Designing a nanobody against antibiotic biosynthesis monooxygenase

The target is antibiotic biosynthesis monooxygenase from Pseudomonadota.

Target sequence: MLTLIAYLHAKPEKREALEQILRSLVEPTRLEPDCIDYHFHRSVDDPNLFMFYENWRSRESLDQHLAMPHLANFWEHRLDYLESDVDLQFFEMQSALPVSA

Starting nanobody, numbered sequentially: DVQLVESGGGLVQPGGSLRLSCAASGRTSSIFEMGWFRQAPGKEREFVVAIQSNGKTNDAVSLEGRFTISRDNAKNTVYLQINSLRPEDTAVYYCASSRPYYPDPDYFKENADYWGQGTLVTVSS

Backbone model:
């Protein structure tokens, strides 16, 4: 299982448009078979900063996600909305998953 | 498709400097990371430095800051400034580009989507 933290820093004049686009990615991404978590966040301190918290089953699942139609259009045009390109940080979970009762 | 064209290689004296360029064309919006590798005669291609389109850089520790990468996103071009050149820097320098990928020990070399044809840097001895 892979964790990806993606930070997106909007151009101020594009913030509202970017937020709408990013929010629209949530439902299609959650339907991808290998998506475990896909959560869209807005910064409490910087109104132009957004973040995705993502968990994927494998490296290959993430590569397939980047090729999906719902993401590909944003990816091609992303620099129109961003002050700088995305910051992608990868993690491997070191704690165990919670035990179900 | 993406095409990468390197330029700026040549013959230099020890202690000199060179500035290499790599211009990308084609479907450049797919590019997230660009970087430089080098291959000396009889050696494997080795990582030098890379830069993400957000400006984040990663360089080989053994080069001790003699190699500086910069990026002009408007021109889809990266530059490699090589200072204090040594004879052991003699190599063919290759530009590479990639989409985002999961990092591992050989991550950029094995995950590069496109490679340039290389530009030769010769440091006289």
């Amino acid at each position: 299982m892979l964790t990806l933290i993606a930070y997106l820093h909007a151009k101020p004049e594009k913030r509202e448009a970017l937020e709408q686009i990013l929010r629209s990615l949530v439902e299609p991404t959650r339907l991808e078979p290998d998506c475990i978590d896909y959560h869209f966040h807005r910064s409490v301190d910087d109104p132009n900063l957004f973040m995705f918290y993502e968990n994927w089953r494998s490296r290959e699942s993430l590569d397939q996600h980047l090729a999906m139609p719902h993401l590909a259009n944003f990816w091609e045009h992303r620099l129109d909305y961003l002050e700088s390109d995305v910051d992608l940080q990868f993690f491997e979970m070191q704690s165990a998953l919670p035990v179900s009762a | 498709d993406v095409q990468l064209v390197e330029s700026g290689g040549g013959l230099v004296q020890p202690g000199g400097s060179l500035r290499l360029s790599c211009a990308a064309s084609g479907r450049t919006s797919s590019i997230f990371e660009m970087g430089w590798f080098r291959q000396a005669p009889g050696k494997e291609r080795e990582f030098v430095v890379a830069i993400q389109s957000n400006g984040k850089t990663n360089d080989a520790v053994s080069l001790e800051g003699r190699f500086t990468i910069s990026r002009d996103n408007a021109k889809n071009t990266v530059y490699l400034q090589i200072n204090s050149l040594r004879p052991e820097d003699t190599a063919v320098y290759y530009c590479a580009s990639s989409r985002p990928y999961y990092p591992d020990p050989d991550y950029f070399k094995e995950n590069a989507d496109y490679w340039g044809q290389g530009t030769l840097v010769t440091v006289s001895s």

All structures and binding outcomes here are computed, not measured.

1. Is there any predicted benefit from replacing F with Y at position 32, in CDR1? Result: Yes, a predicted benefit. Both rings rest against the target's W75, D85 and L88, but tyrosine also hydrogen-bonds to the backbone of target V86 and L88. Its hydroxyl probably anchors the ring to these polar groups. This mutant becomes the parent sequence.

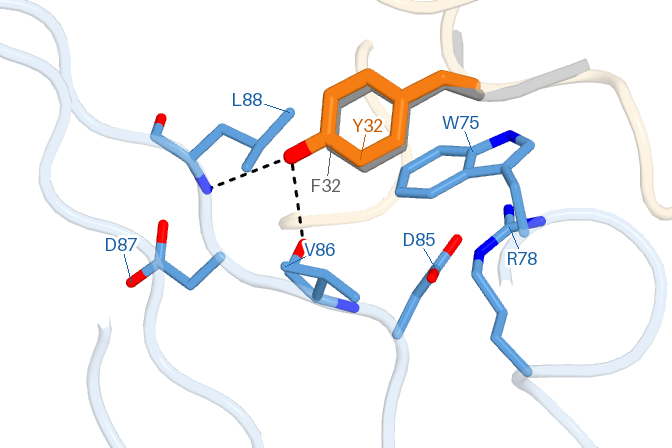
F to Y at position 32 beside target W75, D85, V86 and L88, with the old side chain gray, the new one orange and target residues blue. Only one of the repeated predictions is pictured each time, with dashes for its possible hydrogen bonds; the discussion ignores those that don't recur across predictions.

2. Does Y to I at position 32 gain or lose modelled affinity? Result: It loses a great deal. The mutant cannot be placed reliably on the target. Short, branched isoleucine offers neither a ring for target W75 nor a hydroxyl for the backbone, which may be why.

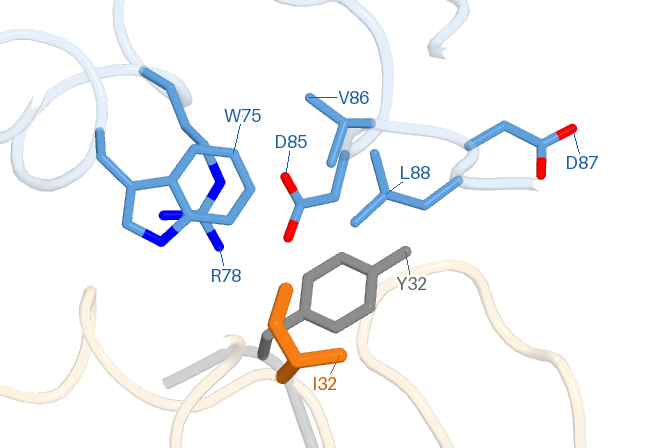
Y to I at position 32, near target W75, V86 and L88.

3. Do S to G at position 29 and Y to M at position 102 strengthen, weaken or preserve predicted binding? Result: They weaken it, by this estimate. In CDR1, glycine gives up serine's hydrogen bond to the target's E76 backbone. In CDR3, methionine still lies against target L2, R59 and F90, but trades hydrogen bonds to D63 and E92 for a backbone bond to R59. Binder Y32 also loses contact with target D85. Either replacement could be responsible.

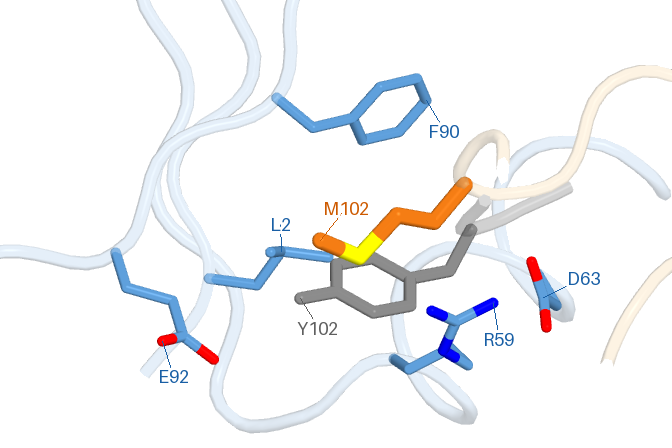
Y to M at position 102, with target L2, R59, D63, F90 and E92.

4. Is any benefit expected from S to L at position 29 with Y to R at position 101? Result: None, the pair is a large predicted liability. No dependable pose emerges. Leucine cannot make serine's side-chain bond to target E76, while arginine adds charge where binder Y101 only grazed target D63, L66 and F90. Their effects cannot be separated.

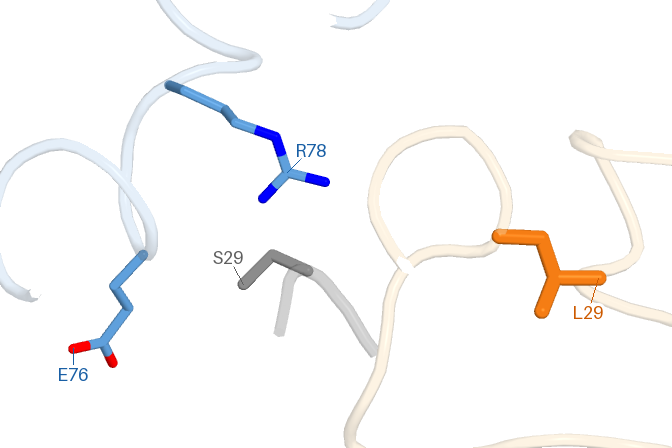
S to L at position 29, overlaid on the parent pose near target E76 and R78.

5. Does the mutant with I to R at position 31 and P to L at position 100 gain or lose computed affinity? Result: It loses heavily, and its placement is uncertain. Binder I31 bonds to target R78 through its backbone, so arginine here might bring like charges together. Binder P100 nestles against target L66, W75 and L88, and leucine may fit that patch poorly or loosen CDR3.

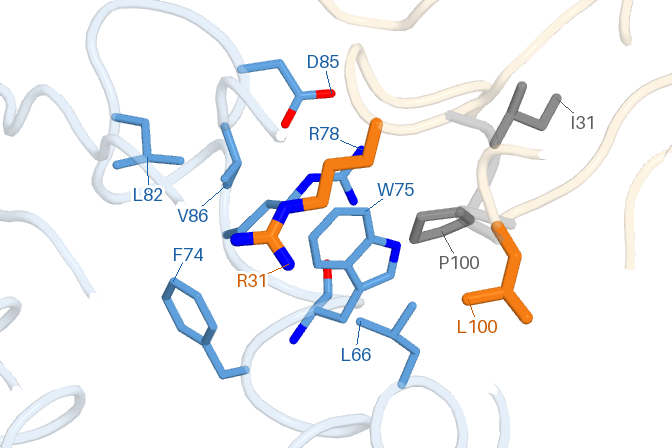
I to R at position 31 and P to L at position 100, overlaid on the parent pose near target L66, W75 and R78.

6. What is the best estimate for Y to H at position 107? Result: It preserves binding, by this estimate. Histidine stays against target R59 but drops tyrosine's hydrogen bond to it, suggesting that this bond matters little. The parent sequence keeps Y107.

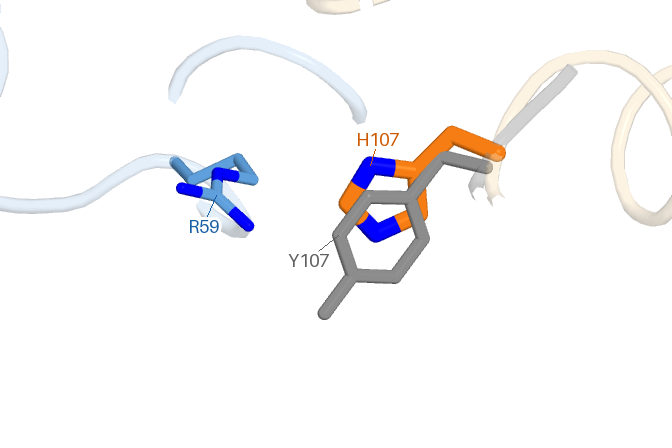
Y to H at position 107, beside target R59.

7. Is there a modelled benefit from Y to L at position 32 with Y to I at position 107? Result: None, predicted binding is far worse. The mutant finds no convincing position. It lacks the rings that met target W75 and R59, along with both hydroxyls. Position 32 is a plausible culprit, given the earlier isoleucine result, but is not isolated here.

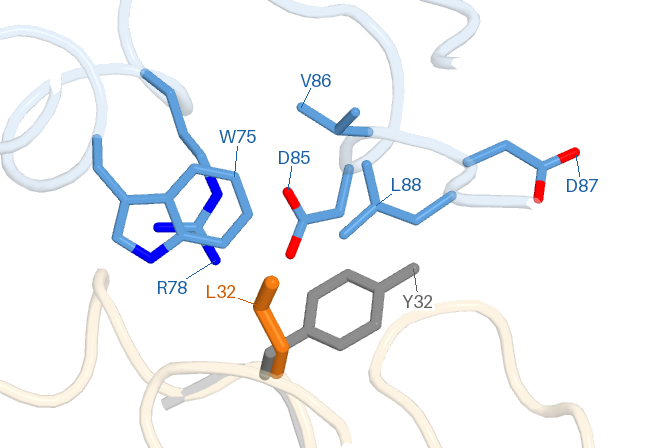
Y to L at position 32, overlaid on the parent pose near target W75, V86 and L88.

8. Is predicted affinity gained or lost with Y to W at position 32 and Y to T at position 102? Result: Much is lost. Tryptophan touches target W75, V86 and L88 without tyrosine's backbone hydrogen bonds. Threonine, probably too short, makes no lasting contact where Y102 reached target L2, R59 and F90. Binder I31's bond to target R78 also disappears.

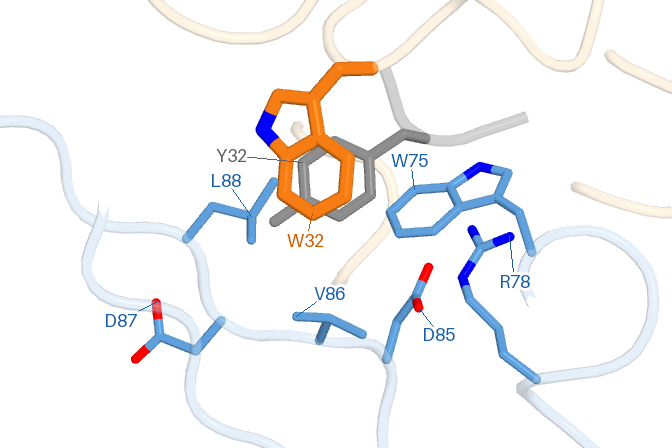
Y to W at position 32, among target W75, R78, V86 and L88.

9. Would Y to F at position 32 with K to T at position 109 strengthen, weaken or preserve modelled binding? Result: They weaken it greatly, by this estimate. Phenylalanine remains against target W75 and L88 but forfeits the backbone hydrogen bonds, and binder Y107 slips off target R59. Neither side chain at 109 steadily touches the target, so suspicion falls on the missing hydroxyl.

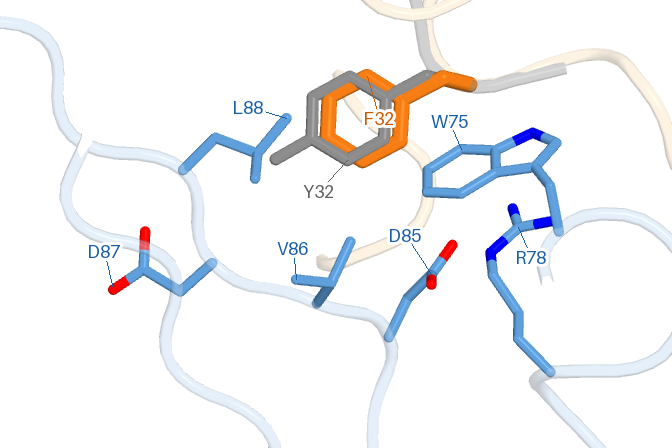
Y to F at position 32, with target W75, V86 and L88.

10. Is any benefit predicted from R to L at position 27, in CDR1? Result: None, it is a major predicted liability. Arginine forms a salt bridge with target E76, which neutral leucine cannot do, and the mutant has no reliable pose. As this is the only replacement, the charge pair looks important.

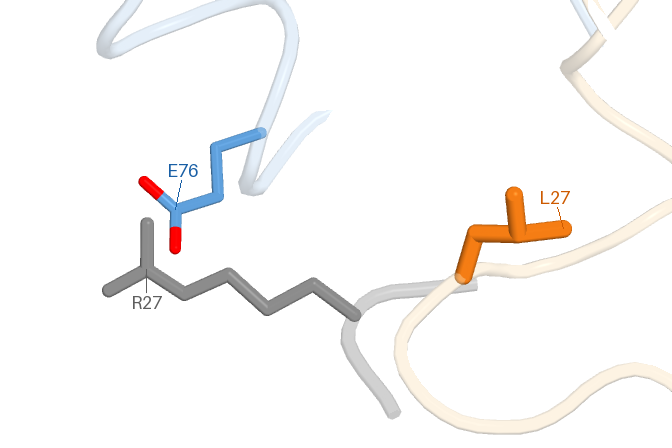
R to L at position 27, overlaid on the parent pose beside target E76.

11. Does S to R at position 30 with Y to M at position 102 raise or lower computed affinity? Result: It gains affinity in the prediction. Serine only brushed target W75, whereas arginine gives target E76 a second salt bridge. Methionine keeps the contacts with target L2, R59 and F90 while shedding tyrosine's hydrogen bonds, and binder D104 settles against R59. The new bridge is an appealing explanation, though neither replacement is tested alone. Both enter the parent sequence.

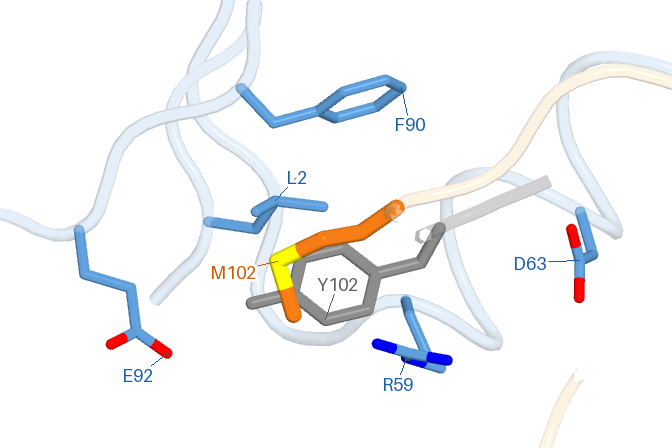
Y to M at position 102, beside target L2, R59 and F90.

12. What is the best estimate for P to E at position 103 with Y to L at position 107? Result: Binding weakens, by this estimate. Proline lay against target F90, and tyrosine now touched R59 and D63, hydrogen-bonding to the latter. Neither new residue holds a contact. Charged glutamate seems ill suited to F90's nonpolar ring, but either loss could matter.

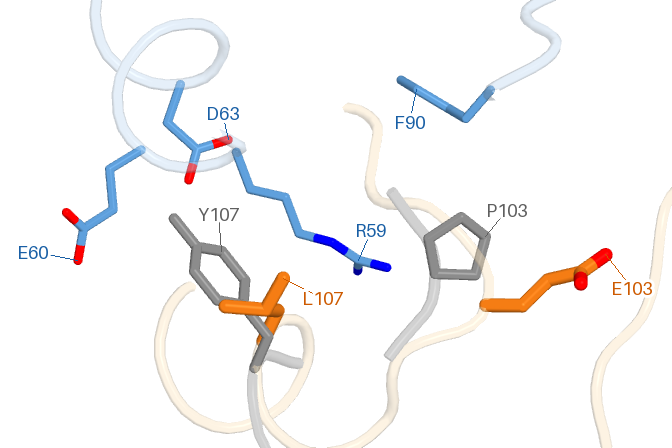
P to E at position 103 and Y to L at position 107, near target R59, D63 and F90.

13. Is there an expected benefit from S to P at position 29 with R to K at position 30? Result: None, the predicted cost is large. The binding pose becomes uncertain. Proline restricts the backbone and lacks an amide hydrogen, which could disturb the loop's bond to target R78. Lysine keeps the positive charge but may reach target E76 less well.

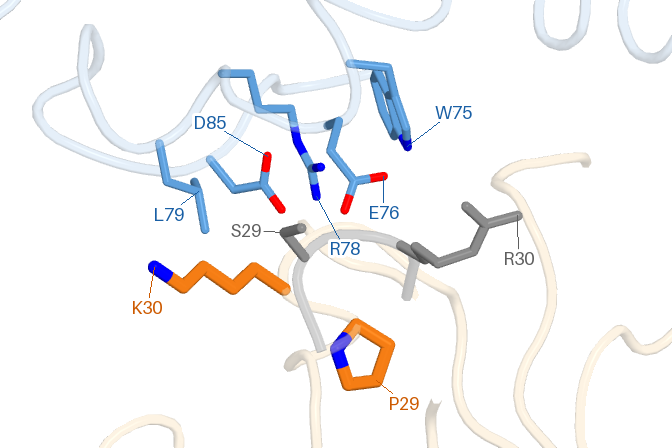
S to P at position 29 and R to K at position 30, overlaid on the parent pose near target E76 and R78.

14. Does Y to L at position 101 gain or lose predicted affinity? Result: Neither, modelled affinity is about the same. Tyrosine leaned on target D63, while leucine just skims D63 and F90, and binder D104 fits less closely against target R59. The ring at 101 appears dispensable, though the parent sequence retains it.

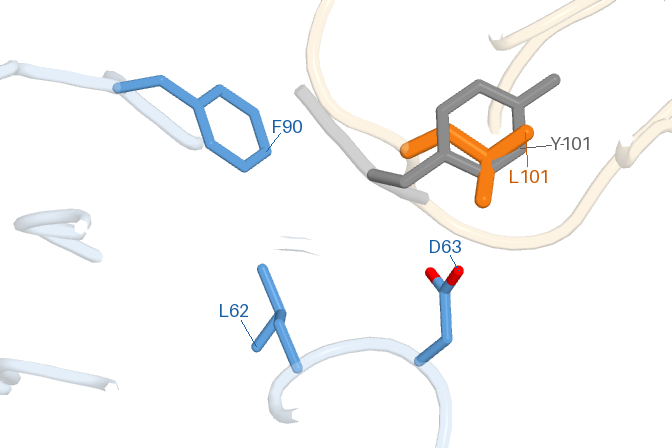
Y to L at position 101, near target D63 and F90.

15. Do S to G at position 29 and N to T at position 58 strengthen, weaken or preserve computed binding? Result: They strengthen it, by this estimate. Glycine again loses the bond to target E76 and keeps its backbone bond to R78, but now binder R30 lies snugly against E76. Position 58, in CDR2, has no stable contact either way. Glycine's flexibility may help with R30 present, although threonine could contribute indirectly. Both join the parent sequence.

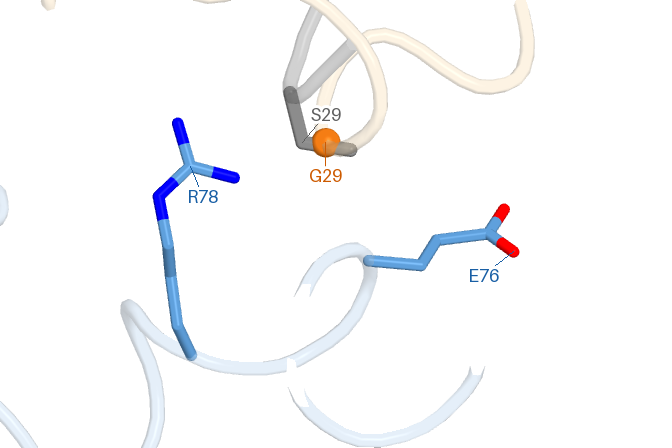
S to G at position 29, beside target E76 and R78.

16. Is any benefit modelled for Y to D at position 32 with D to N at position 104? Result: None, they are a severe predicted liability. No trustworthy pose is found. Aspartate at 32 removes the ring and would put negative charge near target D85, while neutral asparagine cannot keep the salt bridge to target R59. Either could be damaging.

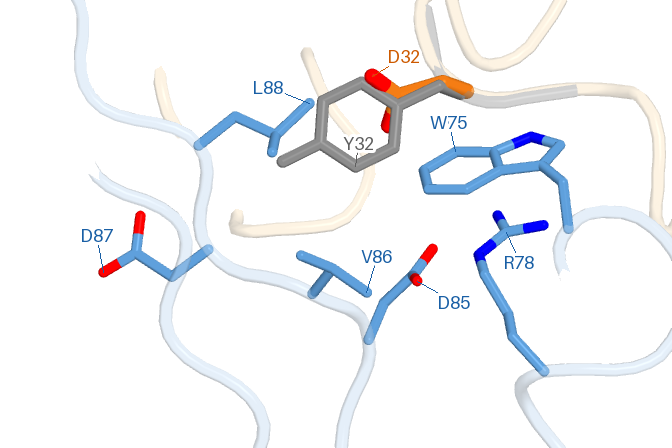
Y to D at position 32, overlaid on the parent pose near target W75, D85 and L88.

17. Does the mutant with Y to F at position 32 and R to H at position 99 gain or lose expected affinity? Result: It loses a lot. Phenylalanine keeps the ring contacts without the hydrogen bonds. Binder N54, in CDR2, also lets go of target D87 and the L88 backbone, bonding to the V86 backbone instead. Position 99 is marginal, with arginine grazing target A67 and histidine grazing D63.

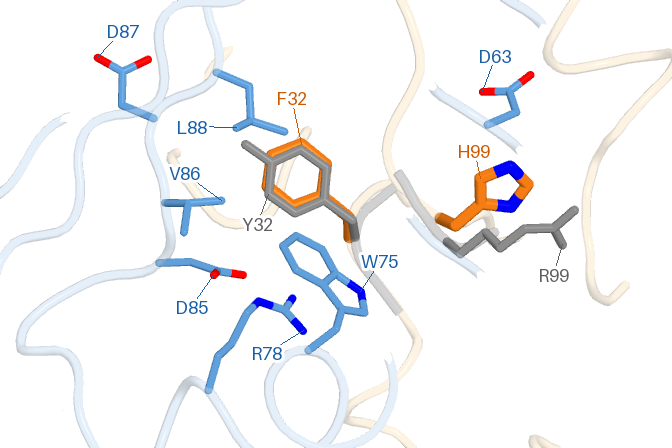
Y to F at position 32 and R to H at position 99, with target D63, V86, D87 and L88.

18. What is the best estimate for Y to F at position 32 alone? Result: It sharply weakens binding, by this estimate. The bonds to the target's V86 and L88 backbone vanish, and binder N54 again loses D87 and L88. This isolates the hydroxyl, which apparently both anchors Y32 and helps position CDR2. The parent sequence stays.

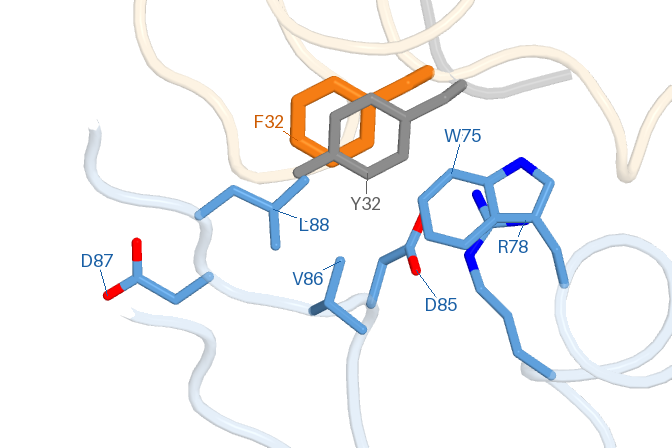
Y to F at position 32, beside target V86, D87 and L88.

The best design is mutant 15, which carries G29, R30, Y32, T58 and M102. It is predicted to bind far better than the starting nanobody, with moderate confidence in the interface.

Final sequence: DVQLVESGGGLVQPGGSLRLSCAASGRTGRIYEMGWFRQAPGKEREFVVAIQSNGKTTDAVSLEGRFTISRDNAKNTVYLQINSLRPEDTAVYYCASSRPYMPDPDYFKENADYWGQGTLVTVSS

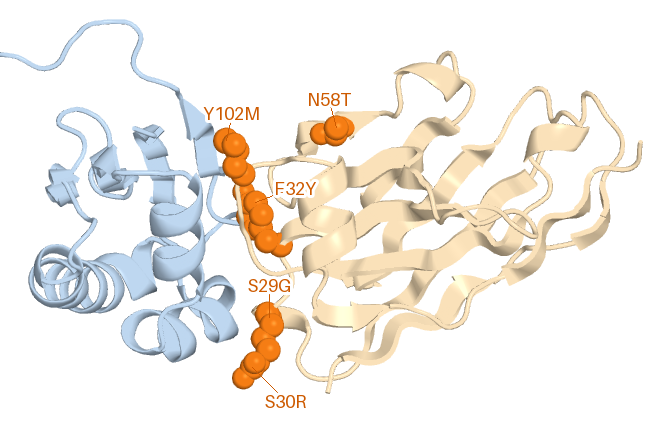
The final complex, with the target pale blue, the binder pale orange and side chains that differ from the start as orange spheres.

The predictions favor tyrosine at binder position 32 above all, with its ring against target W75 and hydrogen bonds to the strand edge at V86 and L88. Nearby, binder S53 and N54 supply polar partners for target D85 and D87. Arginines at 27 and 30 meet target E76, while the backbone at 29 and 31 holds target R78, with glycine at 29 suiting the design that has R30.

In CDR3, the favored design sets nonpolar P100, M102 and P103 against target L66, W75, L88, L2 and F90, and pairs acidic D104 with target R59. Position 101 tolerates leucine, and 107 tolerates histidine. The predictions argue against any other side chain tried at 32 and against losing the charge at 27. On the weaker evidence of paired replacements, they also discourage leucine or proline at 29, arginine at 31 or 101, threonine at 102, aliphatic residues at 107, and giving up R30, P100, P103 or D104.